An antibody Fv against a clostridial acyl carrier protein

The most distinctive residue of this site is the serine of the Asp-Ser-Leu motif, where acyl carrier proteins carry their phosphopantetheine arm. The target was one such protein from Clostridia, and the binder was an antibody Fv. Everything said here about structures and binding comes from computed predictions, not measurements.

Target: MVGIKGVIQLPESIFAKIKPVLEEQFIFEGELTLKTRFLEDLGADSLDIVQLLSDLEDMFDIKMPPEDLVNIQTVGDIVDYIARHTSPAQ

Starting Fv: VH: QVQLQESGPGLVKPSETLSVTCTVSGGSVSSSLYIWGWIRQPPGKGLEWIGSIDHSRSTNYNPSLKSRVTISVDTSKNQFSLKLSSVTAADTAVYYCARAINYGVLFGVPIVLLYFDHWGQGTLVTVSS VL: DIQMTQSPSTLSASVGDSVTITCRASQSVRKQVAWYQQKPGKAPKLLIYKASRLESGVPSRFSGSGSGTEFTLTISSLQPDDFATYYCQQYLHLPPTFGQGTKLEIK

Predicted structure:
Amino acid sequence: MVGIKGVIQLPESIFAKIKPVLEEQFIFEGELTLKTRFLEDLGADSLDIVQLLSDLEDMFDIKMPPEDLVNIQTVGDIVDYIARHTSPAQ
Amino acid sequence: QVQLQESGPGLVKPSETLSVTCTVSGGSVSSSLYIWGWIRQPPGKGLEWIGSIDHSRSTNYNPSLKSRVTISVDTSKNQFSLKLSSVTAADTAVYYCARAINYGVLFGVPIVLLYFDHWGQGTLVTVSS
Amino acid sequence: DIQMTQSPSTLSASVGDSVTITCRASQSVRKQVAWYQQKPGKAPKLLIYKASRLESGVPSRFSGSGSGTEFTLTISSLQPDDFATYYCQQYLHLPPTFGQGTKLEIK
């Protein structure tokens, strides 16, 4: 299991990468967590979402087509999506 | 592979209503994955977006044309249509139907991003007396 | 409305050349710019979206770059099939708006 763990990107590793992006983009009170909601907690508007998706696709070199994103509402949902769609070496 | 084909009258008299229909094949006009749009191009000139409609019949219209434009869907024929009222010679153009990805509501927020990945071949409509 | 201004309006080049077409937005459109190719009597064809992402089936000699207000389309090693009119389009704000076009002609 040790060697397999080193190849797979963990949700905590992905969260650590995107946390600074979210902190730069949004003004909010409290600590950003995996349960933070984009609309209700961060006050995201359409321009915020477009910018965020663009940044994440570039950062992780993945595609995030809207049909895959229908049920995403929290930071944790995004982290889980990225974990499923990135190669372990990235 | 989705294909789009416009059909229209060719010639319309001034002050009348221009009507163009787009037939979708290889896909469904009712799909929640896509937005259906109309773009026109006057002869020898550039492109102007007219409006769009989605599966729930939600529309967006170019403000420059909004008072004269109606876009509708006929799911039984797998078609969507453009009507432009009170036409003048300035409305002479090639009319294109086209498809865009429907971003829908993402992260609880409505997203409308209209770039068009499939186009019909266009139909010329001339407004002349 | 956001104005998209292309330059040059016409560009002459030979097969094998590399060319660059530019597009300027009147205000920031971030990366939400598409590029289209249009041949006479034909519909536009999507080449690039999100400033730099190639649409499926588009040859790699096409590339795009830019963000904010300045964007470029570069075509390397021109082929005979590449002589056409090119349009940029912003899609961050409604209404989406197109540049006036750049006609790429054979020299």
């Amino acid at each position: 299991m040790v060697g397999i763990k080193g190849v797979i990107q963990l949700p905590e590793s992905i969260f650590a990468k995107i946390k600074p992006v979210l902190e730069e983009q949004f003004i909010f009170e409290g600590e950003l967590t995996l349960k933070t909601r984009f609309l209700e907690d961060l006050g995201a508007d359409s321009l915020d979402i477009v910018q965020l998706l663009s940044d994440l696709e570039d950062m992780f070199d993945i595609k995030m087509p809207p049909e895959d994103l229908v049920n995403i509402q929290t930071v944790g949902d995004i982290v889980d999506y990225i974990a499923r769609h990135t190669s372990p070496a990235q | 592979q989705v294909q789009l084909q416009e059909s229209g009258p060719g010639l319309v008299k001034p002050s009348e209503t221009l009507s163009v229909t787009c037939t979708v094949s290889g896909g469904s006009v009712s799909s929640s994955l896509y937005i259906w749009g109309w773009i026109r191009q006057p002869p020898g000139k550039g492109l102007e977006w007219i409006g769009s409609i989605d599966h729930s019949r939600s529309t967006n219209y170019n403000p420059s044309l909004k008072s004269r434009v109606t876009i509708s869907v006929d799911t039984s024929k797998n078609q969507f249509s453009l009507k432009l009222s009170s036409v003048t010679a300035a409305d002479t153009a090639v009319y294109y139907c086209a498809r865009a990805i429907n971003y829908g509501v993402l992260f609880g927020v409505p997203i409308v991003l209209l770039y068009f990945d499939h186009w019909g071949q266009g139909t010329l409509v001339t407004v002349s007396s | 409305d956001i104005q998209m201004t292309q330059s040059p309006s016409t560009l002459s080049a030979s097969v094998g050349d590399s060319v660059t077409i530019t597009c300027r937005a009147s205000q920031s459109v971030r990366k939400q710019v598409a590029w289209y190719q249009q041949k006479p009597g034909k519909a536009p064809k999507l080449l690039i979206y999100k400033a730099s992402r190639l649409e499926s089936g588009v040859p790699s000699r096409f590339s795009g770059s830019g963000s904010g207000t300045e964007f470029t389309l570069t075509i390397s090693s021109l082929q005979p099939d590449d002589f056409a009119t090119y349009y940029c389009q912003q899609y961050l704000h409604l209404p989406p708006t197109f540049g006036q076009g750049t006609k790429l002609e054979i020299k």

Numbering is sequential along each chain, with no antibody scheme. Binder residues are marked VH or VL, and unmarked residues are the target's. In the starting model, CDR-H3 lay over that serine, Ser46, and a hydrophobic surface including Ile49, Leu53 and Pro66. The VL loops met the helix running from Leu47 to Asp58.

1. The first candidate was VL K50G, in CDR-L2, where the lysine lay against Ser54 and formed a salt bridge with Glu57. It scored level with the starting design, which remained the running best. Glycine made no lasting contact. The lysine may have been dispensable because VL Arg53 also served this acidic patch.

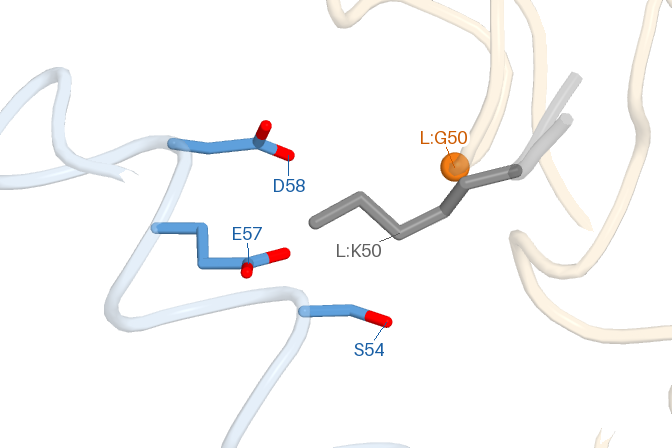
VL K50G beside Ser54, Glu57 and Asp58, with the old side chain gray, the new one orange and target residues blue. Throughout, dashed lines are the polar contacts of just the one model drawn; the discussion ignores those that don't recur across predictions.

2. VH I35T replaced a CDR-H1 isoleucine that had no regular contact with the target. The candidate scored above the start and became the running best. Threonine made no steady contact either, but VL Lys50 gained a hydrogen bond to the Ser54 backbone and a salt bridge with Asp58. The effect was presumably indirect, perhaps a small shift in how the loops sat.

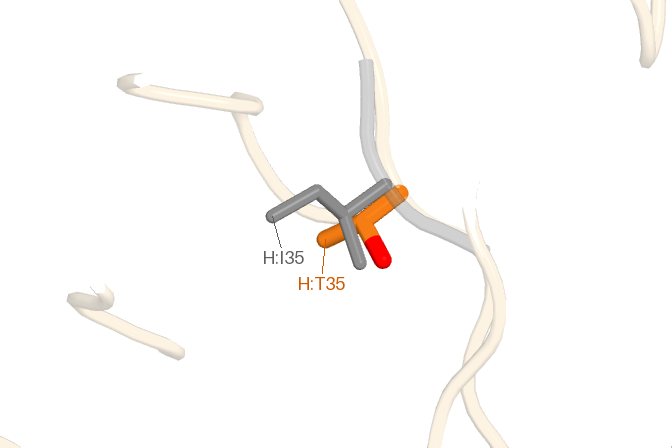
VH I35T, with no target residue close enough to draw.

3. VL H93M altered a CDR-L3 histidine that had touched Leu47 at the start but no longer did so consistently. The replacement was predicted to weaken binding and was dropped. The complex could not be modelled with confidence, and the histidine's contacts do not explain why.

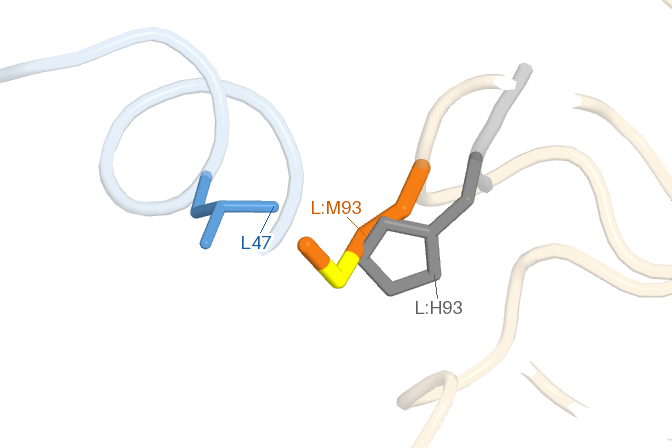
VL H93M near Leu47.

4. VH I111R changed a CDR-H3 isoleucine resting on Ser46 and Ile49. This candidate scored far below the running best and was discarded. No reliable binding mode emerged. A long, charged side chain probably could not substitute for a compact hydrocarbon against the helix.

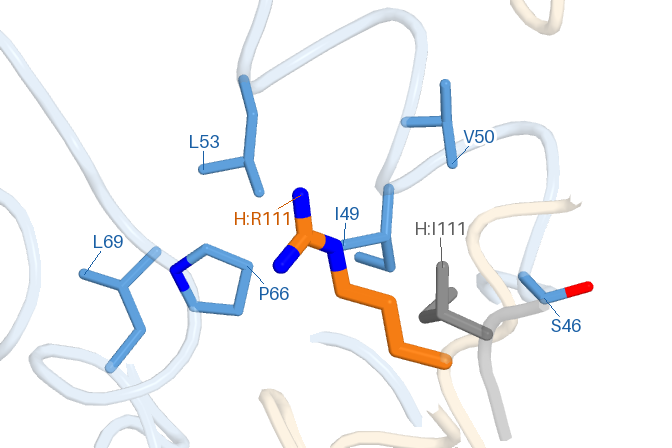
VH I111R among Ser46, Ile49, Val50, Leu53, Pro66 and Leu69.

5. VH I111N put asparagine in place of the same isoleucine, again over Ser46 and Ile49. It was expected to be a much weaker binder and was not kept. Its placement on the target was also uncertain. Asparagine is close to isoleucine in size, which suggests that nonpolar character and shape mattered too.

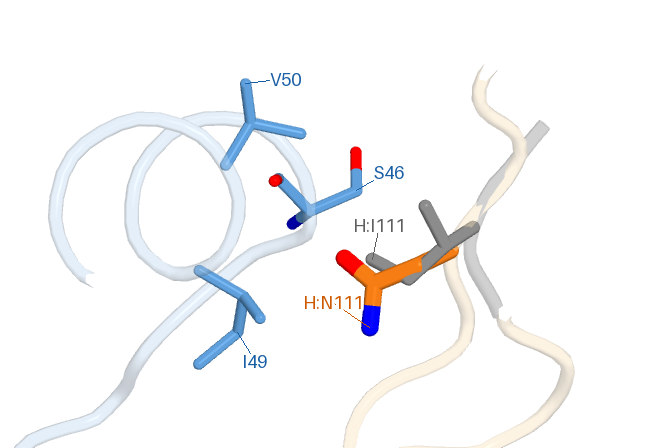
VH I111N beside Ser46, Ile49 and Val50.

6. VH F107I replaced the CDR-H3 phenylalanine that sat among Phe38, Ile49, Leu53, Ile72 and Ile78. Predicted binding weakened sharply, so phenylalanine stayed. The model no longer settled on a convincing complex. Isoleucine is hydrophobic too, but it likely lacked the reach and flat surface to fill this pocket.

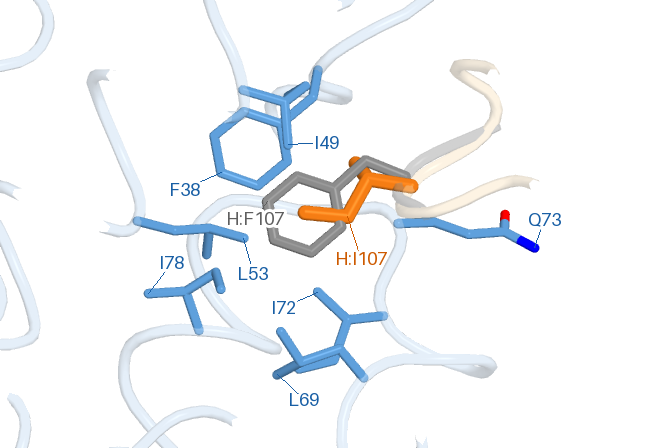
VH F107I with Phe38, Ile49, Leu53, Leu69, Ile72, Gln73 and Ile78.

7. VL Q32M exchanged a CDR-L1 glutamine that leaned on Val50. The candidate scored far above the running best and took its place. Methionine touched the same valine. It offers similar length without the amide, and so probably gave Val50 a better nonpolar partner with no polar group to strip of water.

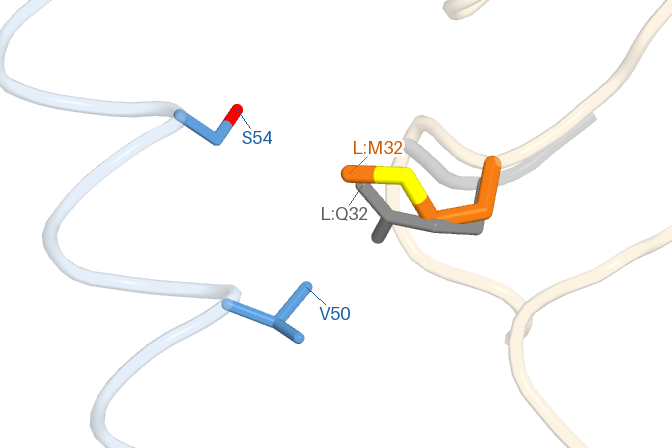
VL Q32M beside Val50 and Ser54.

8. VH N102D introduced a charge at a CDR-H3 asparagine that only grazed Pro66. The replacement was expected to hurt and was set aside. Aspartate made the same marginal contact, so packing offered no explanation. Added negative charge may have been unwelcome near an acidic target.

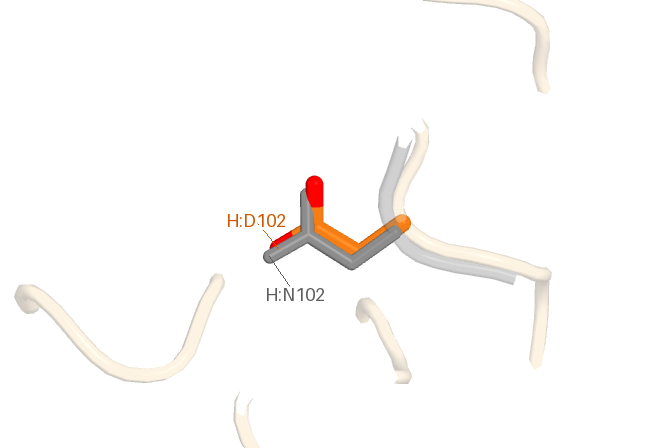
VH N102D, with no target residue within drawing range.

9. VH P110L replaced a CDR-H3 proline that just brushed Ser46. It was predicted to weaken binding greatly and went no further. The Fv could not be placed reliably. With so little direct contact to lose, the likelier cause was loss of a backbone restraint that positioned the neighbouring VH Val109 and VH Ile111.

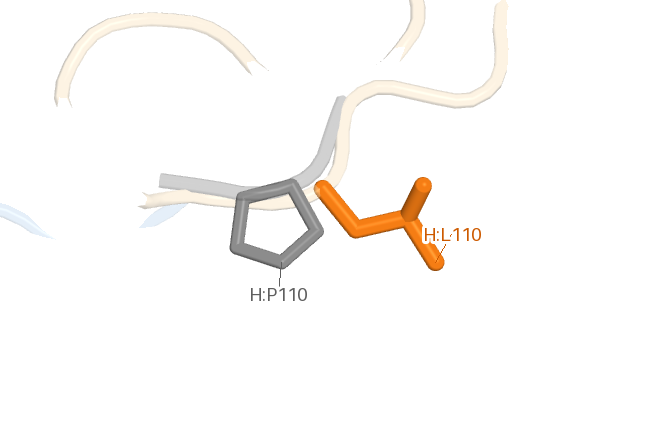
VH P110L, with no target residue near enough to show.

10. VL M32T shortened the methionine lying on Val50. The candidate scored far below the running best, and methionine was retained. No dependable model of the complex was obtained. Glutamine and methionine had both reached the valine, whereas the short, branched threonine probably could not.

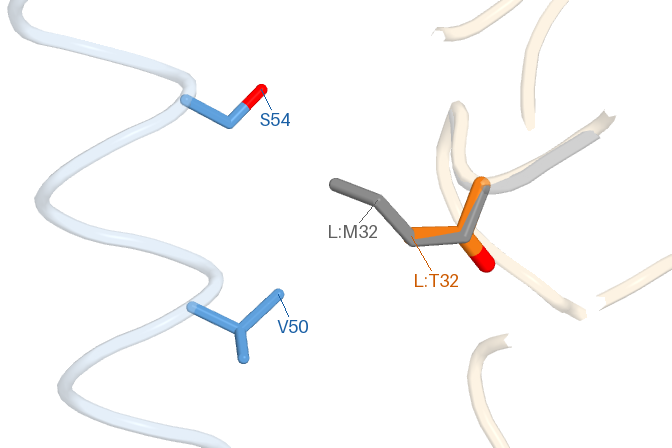
VL M32T, laid onto the earlier design's pose, beside Val50 and Ser54.

11. VH I111Y brought an aromatic ring to the position where isoleucine met Ser46 and Ile49. A much weaker binder was predicted, and the running best stood. Once more the docking was uncertain. Taken with arginine and asparagine, tyrosine pointed to a snug aliphatic site with little tolerance for bulk or polarity.

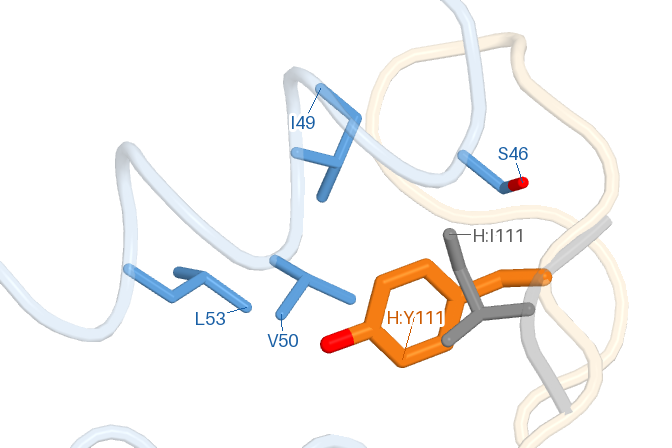
VH I111Y with Ser46, Ile49, Val50 and Leu53.

12. VL R30L replaced a CDR-L1 arginine that lay against Gln51 and hydrogen-bonded to it. This was predicted to strengthen binding, and the candidate became the running best. Leucine kept the packing without the hydrogen bond, while VL Leu92 regained a contact with Val50 seen at the start. An exposed hydrogen bond is often worth little, and leucine may have better completed the nonpolar cover over this helix.

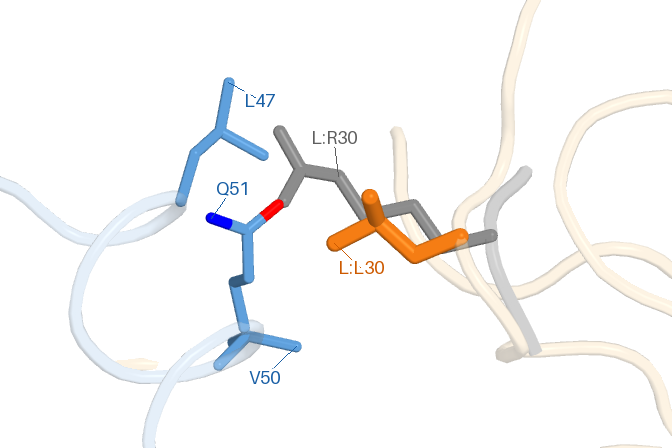
VL R30L near Leu47, Val50 and Gln51.

13. VH Y103L changed the CDR-H3 tyrosine that rested on Pro66. It was expected to hurt badly and was not carried forward. Leucine scarcely reached the proline, and other contacts shifted. VH Phe107 gained Leu69 and a backbone hydrogen bond with Ile72, and VH Val109 traded Ser46 for Leu39. Meanwhile VH Ile101 lost Pro66 and VH Ile111 lost Val50. Aromatic rings pack well on proline, and this one may have held the loop in register.

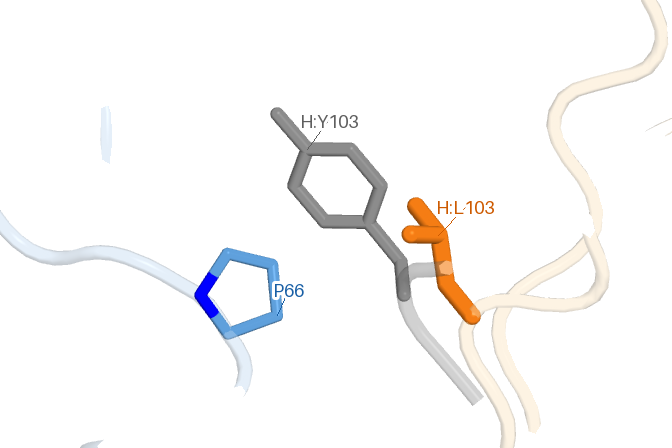
VH Y103L beside Pro66.

14. VH A100S added a hydroxyl at the base of CDR-H3, where alanine had no persistent target contact. The candidate scored about the same as the running best, so alanine stayed. Serine also stayed clear of the target, and a change this small was apparently easy to accommodate.

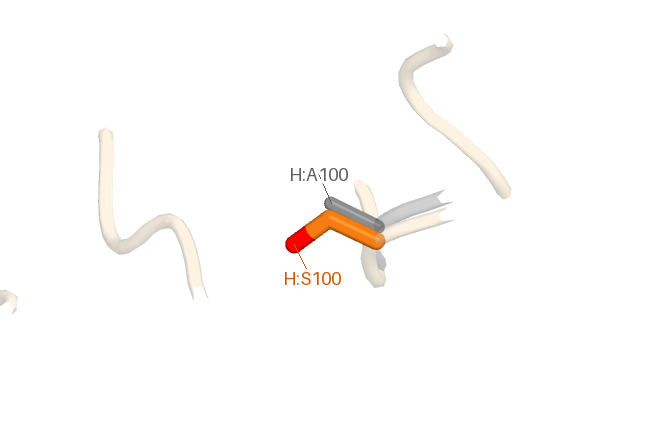
VH A100S, with no target residue close enough to appear.

15. VH L113W enlarged a CDR-H3 leucine in contact with Val50. The result was expected to be a far weaker binder and was rejected. The prediction gave no trustworthy arrangement of the partners. Several binder side chains already surrounded Val50, probably leaving no room for an indole.

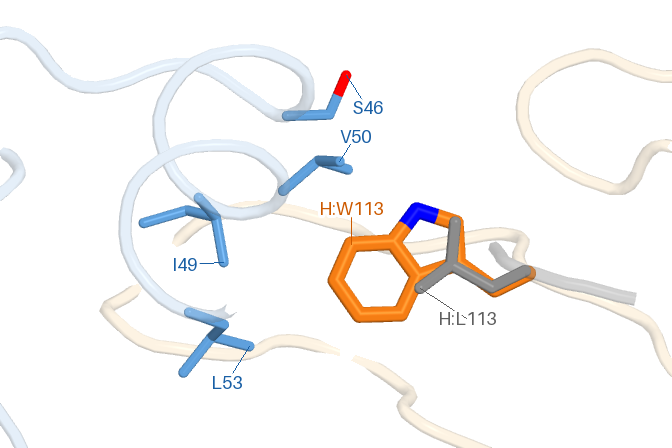
VH L113W with Ser46, Ile49, Val50 and Leu53.

16. VH I101F replaced a CDR-H3 isoleucine that lay against Pro66. It scored far below the running best, which was unchanged. Phenylalanine held no steady contact with the target. The larger, rigid ring presumably could not fit where isoleucine had met the proline.

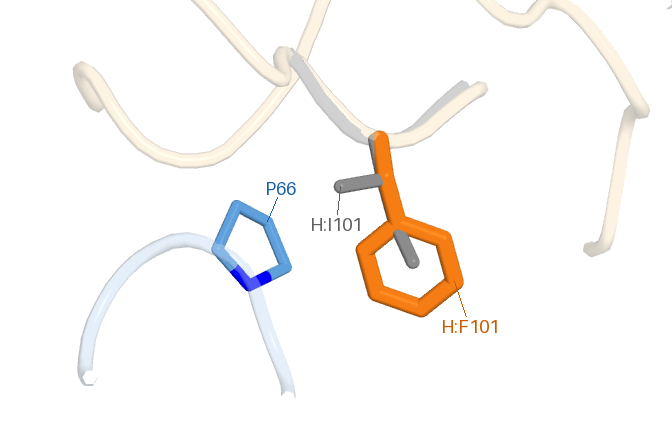
VH I101F near Pro66.

The best design overall was candidate 12, combining VH I35T with VL R30L/Q32M. It scored far above the start, and its interface was predicted with confidence.

Final Fv: VH: QVQLQESGPGLVKPSETLSVTCTVSGGSVSSSLYTWGWIRQPPGKGLEWIGSIDHSRSTNYNPSLKSRVTISVDTSKNQFSLKLSSVTAADTAVYYCARAINYGVLFGVPIVLLYFDHWGQGTLVTVSS VL: DIQMTQSPSTLSASVGDSVTITCRASQSVLKMVAWYQQKPGKAPKLLIYKASRLESGVPSRFSGSGSGTEFTLTISSLQPDDFATYYCQQYLHLPPTFGQGTKLEIK

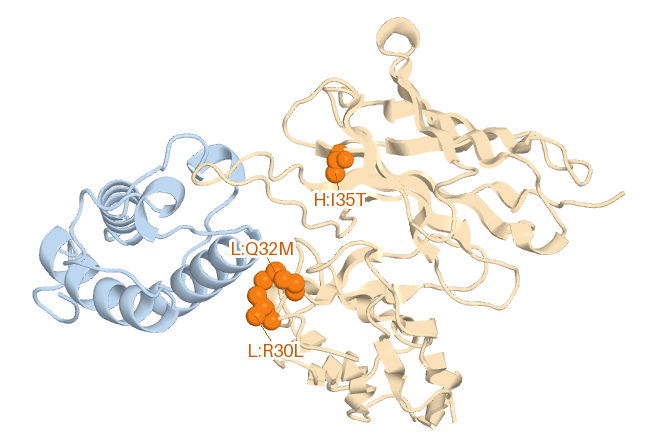
The final complex, with the target pale blue, the Fv pale orange and side chains that differ from the start as orange spheres.

For this target, the predictions favor a closely fitted hydrophobic CDR-H3. They call for phenylalanine at VH 107 in the pocket around Phe38, Ile49 and Ile72, and a compact aliphatic side chain at VH 111 over Ser46 and Ile49. Pro66 is best met by tyrosine at VH 103 and isoleucine at VH 101, with proline at VH 110 probably shaping the loop. Around Val50 and Gln51, they favor leucine at VH 113 and VL 30 and a long nonpolar side chain at VL 32. Threonine is preferred at VH 35, away from the contact surface.

Basic VL residues complement Glu57 and Asp58 in the model, although VL Lys50 could be removed from the start without predicted cost. The changes to avoid are polar groups at VH 111, large rings at VH 101, 111 or 113, smaller side chains at VH 103, VH 107 or VL 32, an acid at VH 102 and methionine at VL 93.